A phenylalanine on one of the target's helices marks this site, a patch where helices, strands and loops meet. The target is methylated-DNA-[protein]-cysteine S-methyltransferase, a DNA repair enzyme from Methanomicrobiaceae, and the binder is a nanobody of 112 residues.

Target sequence: MHEGSCPFGLWHVHVAWEGDLVSGVCFLRHPASGGVPEQFTRYLAGDVTGLDGLHSVAVEGESLFARIYRAVQEVPYGETTTYGEVARRVGTVPRVVGTAMRLNPTPLVVPCHRVVAKDGPGGFSPSPELKQALLSMEKGKRTY

Starting nanobody: EVQLVESGGGLVQAGGSLRLSCVASGIDVGFSNLAWYRQPPGNERDWVATIFMEVTLYADSVKGRFTVSRDNAKNTLYLQMNSLEPEDTATYYCWDWRNRIWGQGTLVTVSS

Residues are numbered sequentially along each chain, with no antibody numbering scheme. Every structure and outcome here is a computational prediction, and none is a laboratory measurement.

At the start, the binder's Phe31 in CDR1 and Met53 in CDR2 both lie against that phenylalanine, the target's Phe65. The binder's Phe52 rests on helix and loop residues nearby, while its Trp97 in CDR3 spreads across the strands. Each variant is made from the best design so far, called the reference, and compared with it.

Serine in place of Phe31 gives a large predicted loss. The phenylalanine covers the target's Phe65 and Leu103, and with serine the binder has no reliable placement. A small polar side chain probably leaves that nonpolar patch unmatched.

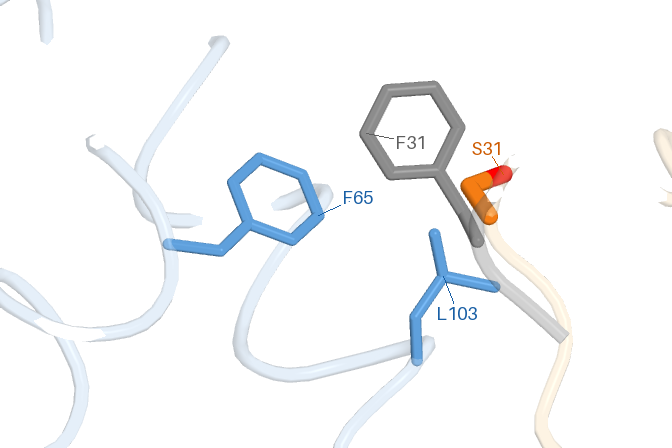
Serine in place of Phe31 near the target's Phe65 and Leu103, with the old side chain gray, the new one orange and target residues blue. These views use one predicted model apiece and draw its polar contacts as dashes; the text follows the consensus of the predictions, so the two can differ.

With tryptophan in place of Glu54 and asparagine in place of Val55, the variant is far inferior by the score. In the reference, these CDR2 residues follow a target helix into a loop: Val55 touches Val57 and Glu60, while Glu54 touches Gly61 and hydrogen-bonds to the backbone of Glu62. The variant's position is uncertain, and the effects of added bulk and added polarity cannot be separated.

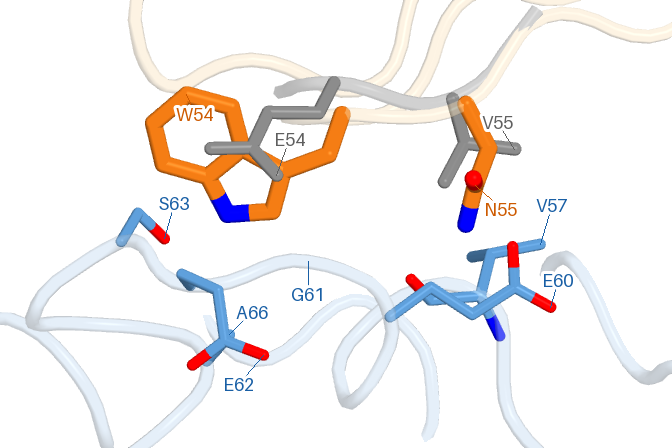
Tryptophan in place of Glu54 and asparagine in place of Val55, laid onto the reference pose beside the target's Val57, Glu60, Gly61 and Glu62.

Alanine in place of Ser32, together with leucine in place of Met53, brings a large predicted gain. Binder position 32 makes no lasting contact in either form. Methionine lies against the target's Phe65, whereas leucine only grazes Ser63, Phe65, Ala66 and Tyr69. Elsewhere, the binder's Phe52 gains the target's Tyr69 and its Arg98 gains Leu103. The whole interface may be seating better, though neither mutation can be credited alone. Both enter the reference.

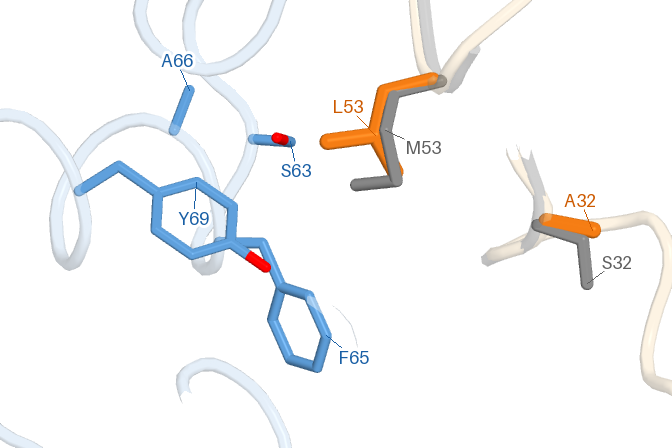
Leucine in place of Met53 and alanine in place of Ser32, with the target's Ser63, Phe65, Ala66 and Tyr69.

Tyrosine in place of Phe52 is far inferior by the score. The CDR2 phenylalanine sits among the target's Val57, Ala58, Tyr69 and Pro105, and one added hydroxyl leaves the model unable to settle on a pose. This largely nonpolar spot may lack room or a hydrogen-bond partner for it.

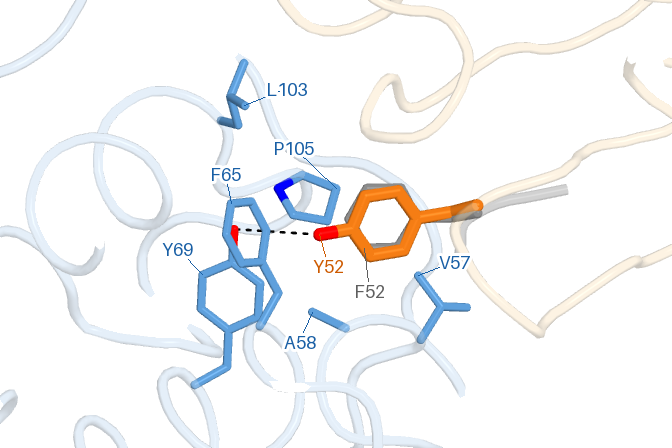
Tyrosine in place of Phe52, with the target's Val57, Ala58, Tyr69 and Pro105.

Pairing tyrosine in place of Phe52 with isoleucine in place of Val55 also produces a large predicted loss, again without a dependable pose. The tyrosine alone is enough to do this, so we learn little about isoleucine beside the target's Val57 and Glu60, except that it offers no rescue.

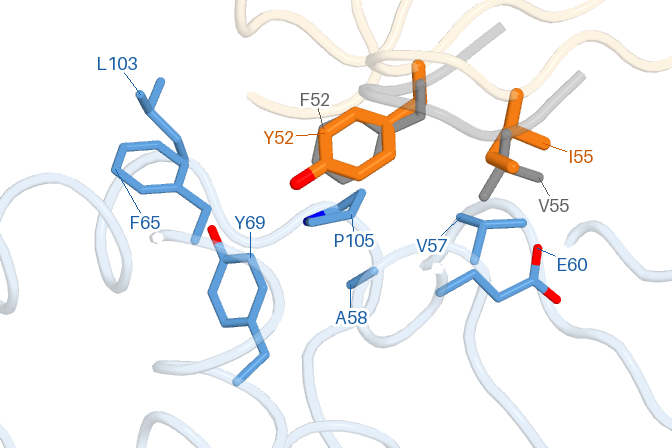
Tyrosine in place of Phe52 and isoleucine in place of Val55, with the target's Val57, Glu60, Tyr69 and Pro105.

A large predicted loss follows from histidine in place of Leu53. Histidine lies against the target's Phe65 but gives up leucine's light touches on Ser63, Ala66 and Tyr69. Its neighbours suffer too: the binder's Phe52 loses the target's Tyr69, and its Glu54 loses both Gly61 and the bond to the Glu62 backbone. A rigid polar ring here seems to disturb how CDR2 sits.

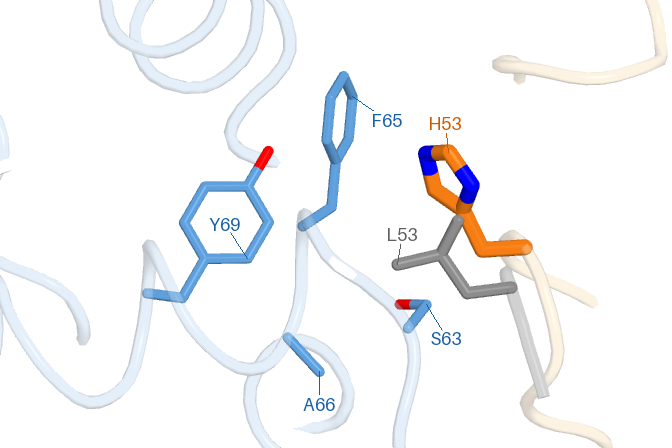
Histidine in place of Leu53, with the target's Ser63, Phe65, Ala66 and Tyr69.

Threonine in place of Val55 is superior by the score. Shaped much like valine but carrying a hydroxyl, it keeps the contact with the target's Val57 and adds a hydrogen bond to that residue's backbone, while letting go of Glu60. The binder's Leu53 also settles against the target's Phe65. The new bond plausibly helps, and threonine is carried forward.

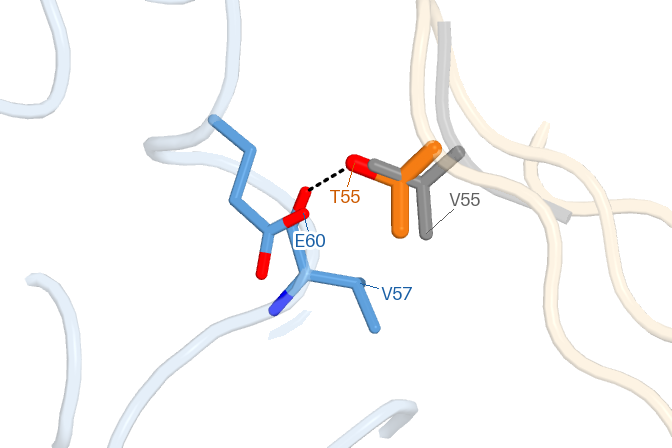
Threonine in place of Val55, with the target's Val57 and Glu60.

Tyrosine in place of Phe31, with aspartate in place of Asn33, leaves the variant far inferior by the score, and its placement is doubtful. In the reference, Phe31 touches the target's Phe65, while Asn33 hydrogen-bonds to the backbone of the target's Ser23 and rests on Pro105. Aspartate brings a charge and lacks the amide's hydrogen-bond donor, which could matter, but the tyrosine may contribute too.

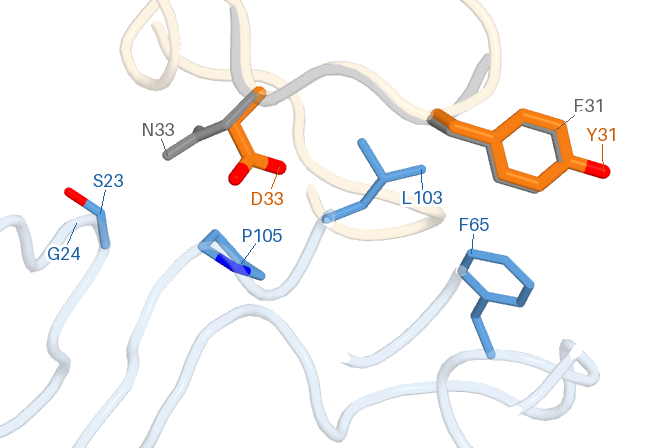
Aspartate in place of Asn33 and tyrosine in place of Phe31, laid onto the reference pose near the target's Ser23, Phe65 and Pro105.

Glutamate in place of Gly30 and lysine in place of Thr55 yield a predicted gain. Binder position 30 has no persistent contact before or after. Lysine gives up threonine's hydrogen bond, so that bond is evidently dispensable, and lies along the target's Val57 and Glu60. The binder's Leu53 gains the target's Ala66 as well. A long, positively charged side chain may suit this acidic edge, although no salt bridge appears and the credit cannot be divided. Both mutations join the reference.

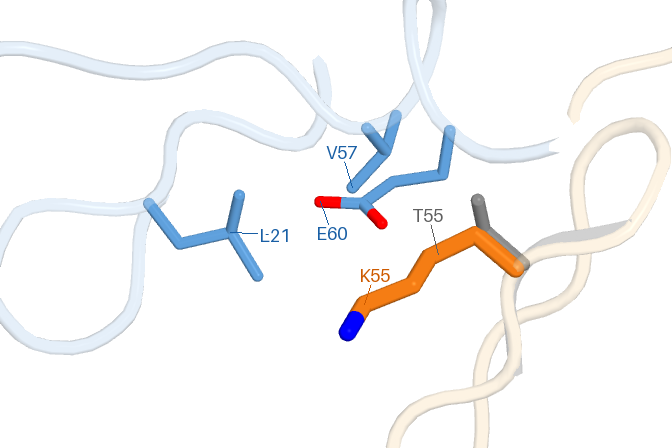
Lysine in place of Thr55, with the target's Leu21, Val57 and Glu60.

The variant with tyrosine in place of Phe31 and isoleucine in place of Leu53 is inferior by the score. Tyrosine keeps the target's Phe65 and adds Leu103, so it can be accommodated. Isoleucine holds only Phe65, where leucine also reaches Ala66 and Tyr69. The binder's Phe52 loses the target's Val57, although its Glu54 gains a hydrogen bond to the Ser63 backbone. Isoleucine's earlier branch may fit this helix less well, but neither mutation is isolated.

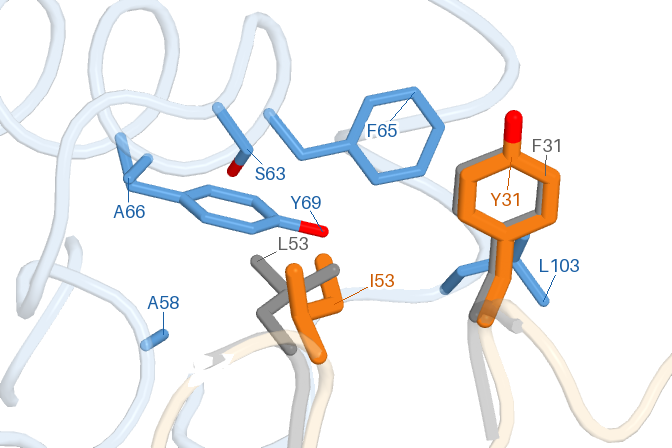
Isoleucine in place of Leu53 and tyrosine in place of Phe31, with the target's Phe65, Ala66, Tyr69 and Leu103.

Isoleucine in place of the binder's Leu57 leaves the score essentially unchanged. Either side chain at this CDR2 position touches the target's Leu21, which suggests a nonpolar contact that is undemanding about branching. The reference keeps leucine.

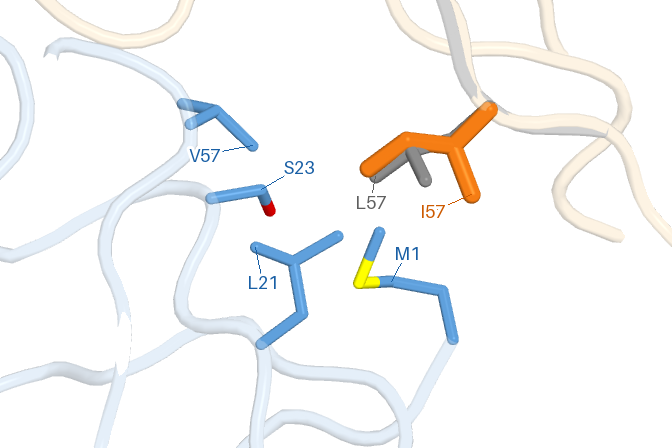
Isoleucine in place of the binder's Leu57, with the target's Met1, Leu21, Ser23 and Val57.

Tryptophan in place of Lys55 and leucine in place of Arg98 come with a large predicted loss and no trustworthy pose. Lys55 lies along the target's Val57 and Glu60. Arg98, in CDR3, touches the target's Leu103 and hydrogen-bonds to the backbone of Arg102, despite the nearby like charge. Leucine removes that repulsion but has no side-chain donor, and tryptophan may be too bulky for the edge, so either could be responsible.

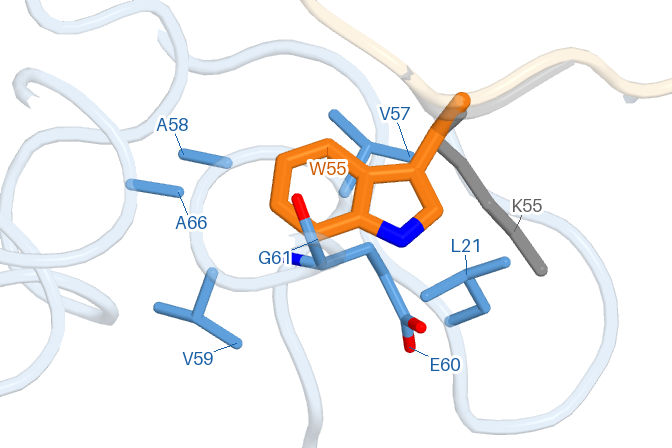
Tryptophan in place of Lys55, laid onto the reference pose beside the target's Val57, Glu60 and Gly61.

With threonine in place of Asn33 and tyrosine in place of Trp97, the result is far inferior by the score. Trp97 spans the target's His14, Ala16, Gly24, Val25 and Cys26 and hydrogen-bonds to the Val25 backbone, while Asn33 bonds to the backbone of Ser23 on the same stretch. The variant cannot be placed with any certainty, perhaps because both holds on the strands change at once.

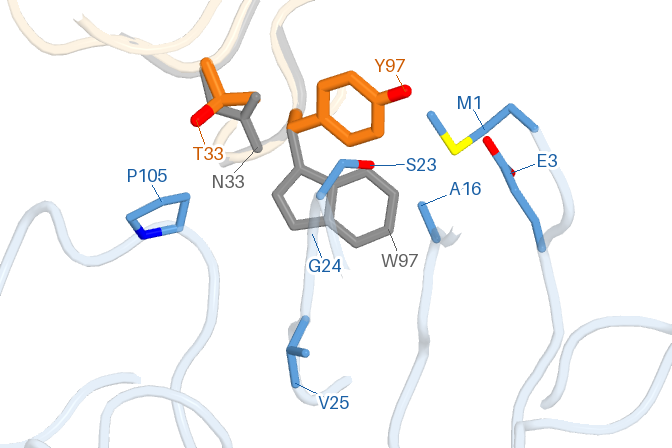
Tyrosine in place of Trp97 and threonine in place of Asn33, laid onto the reference pose near the target's Ala16, Ser23, Gly24 and Val25.

Isoleucine in place of Lys55 plus phenylalanine in place of Trp97 amounts to a large predicted loss, with the pose unresolved. Phenylalanine is aromatic, but it is smaller than tryptophan and lacks the ring NH that could bond to the target's Val25 backbone. That is a plausible cause, though losing lysine beside the target's Glu60 may also count.

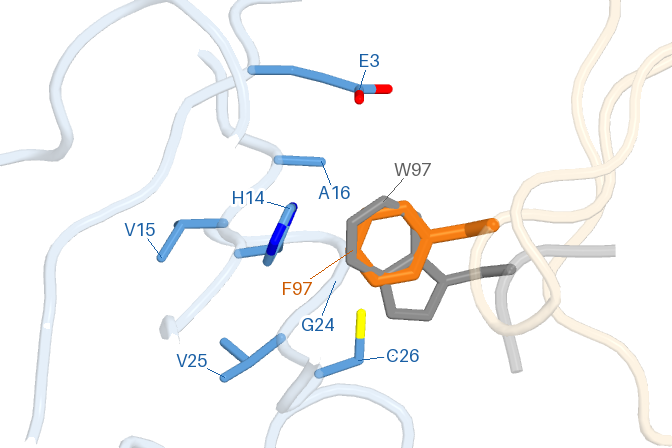
Phenylalanine in place of Trp97, with the target's His14, Ala16, Gly24, Val25 and Cys26.

Tyrosine in place of both Leu53 and Glu54 proves far inferior by the score. Leucine fits against the target's Phe65, Ala66 and Tyr69, and glutamate against Gly61 and the Glu62 backbone. Two adjacent rings may crowd this junction of loop and helix, but no convincing pose emerges to show it.

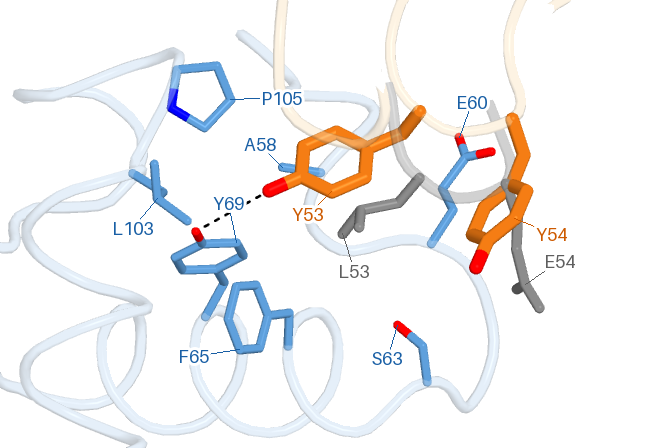
Tyrosine in place of both Leu53 and Glu54, with the target's Glu60, Ser63, Phe65 and Tyr69.

Aspartate in place of Glu54, alongside tyrosine in place of Arg100, incurs a large predicted loss and leaves the binder's position unclear. Aspartate keeps the charge but may fall short of the target's Gly61 and Glu62. Arg100, in CDR3, touches only the target's Cys26 in the reference, though it forms a salt bridge with Glu3 in the starting design. These few contacts do not readily explain so large a drop.

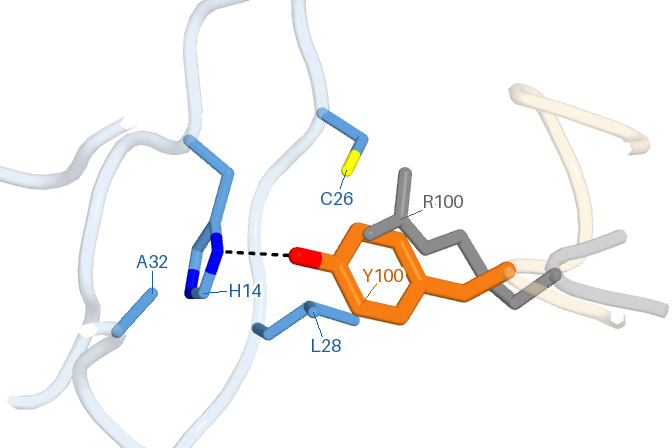
Tyrosine in place of Arg100, with the target's His14, Cys26 and Leu28.

Tryptophan in place of Phe52 and leucine in place of Trp97 make a variant that is far inferior by the score and has no credible pose. The larger ring may overfill the space by the target's Val57, Ala58, Tyr69 and Pro105, while leucine offers less surface to the strands and no side-chain hydrogen bond. Their shares are unknown.

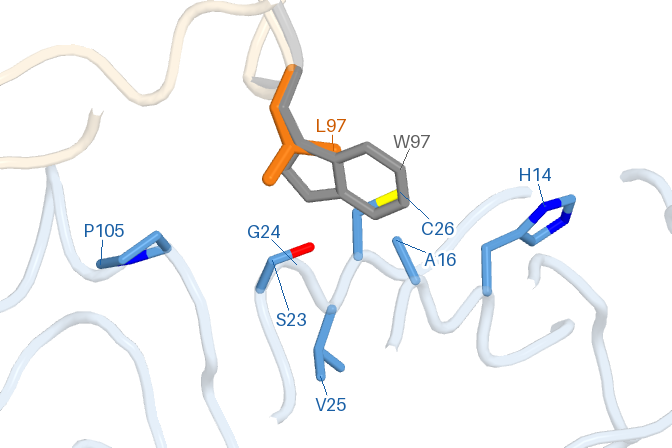
Leucine in place of Trp97, laid onto the reference pose over the target's His14, Ala16, Gly24, Val25 and Cys26.

Valine in place of Phe31 with isoleucine in place of Phe52 registers a large predicted loss. Valine touches the target's Leu103 instead of Phe65, and isoleucine keeps Val57 and Pro105 but misses Ala58 and Tyr69. The binder's Leu53 leaves the target's Phe65 for Pro105, which its Asn33 no longer touches. The binder's Glu54 and Trp97 gain hydrogen bonds to the target's Ser63 and Glu3 respectively, while framework Tyr37 loses one to Glu3. New polar contacts apparently cannot make up for the lost cover over the helices.

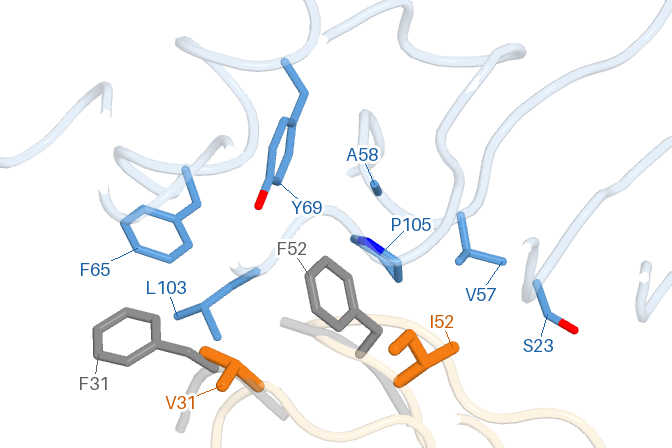
Isoleucine in place of Phe52 and valine in place of Phe31, with the target's Val57, Ala58, Phe65, Tyr69, Leu103 and Pro105.

The best design overall carries glutamate in place of Gly30, alanine in place of Ser32, leucine in place of Met53 and lysine in place of Val55. It is far superior to the start by the score, and its interface is predicted with confidence.

Final nanobody: EVQLVESGGGLVQAGGSLRLSCVASGIDVEFANLAWYRQPPGNERDWVATIFLEKTLYADSVKGRFTVSRDNAKNTLYLQMNSLEPEDTATYYCWDWRNRIWGQGTLVTVSS

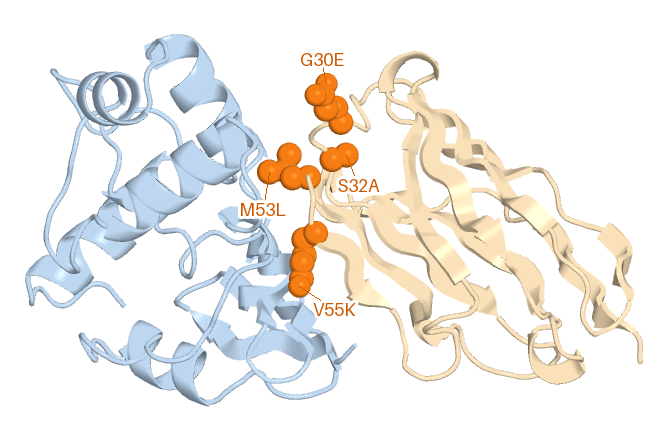
The whole final complex, with the target pale blue, the binder pale orange and the side chains that differ from the start as orange spheres.

The predictions favor a binder that covers the target's helices with well-fitted nonpolar side chains. That means phenylalanine at binder position 31 against the target's Phe65, phenylalanine at 52 among Val57, Ala58, Tyr69 and Pro105, and leucine at 53 along Phe65, Ala66 and Tyr69. The clearest things to avoid, each shown by a single mutation, are serine at 31, tyrosine at 52 and histidine at 53.

On the strands, the predictions favor keeping the binder's Trp97 and Asn33, with their hydrogen bonds to the target's backbone, and around the rim its Glu54, Arg98 and Arg100. Every variant replacing one of these loses heavily, but always alongside a second mutation, so their individual importance is less certain. There is more freedom at binder position 55, where threonine helps and lysine does well in combination with Glu30, and at position 57, where leucine and isoleucine serve about equally against the target's Leu21.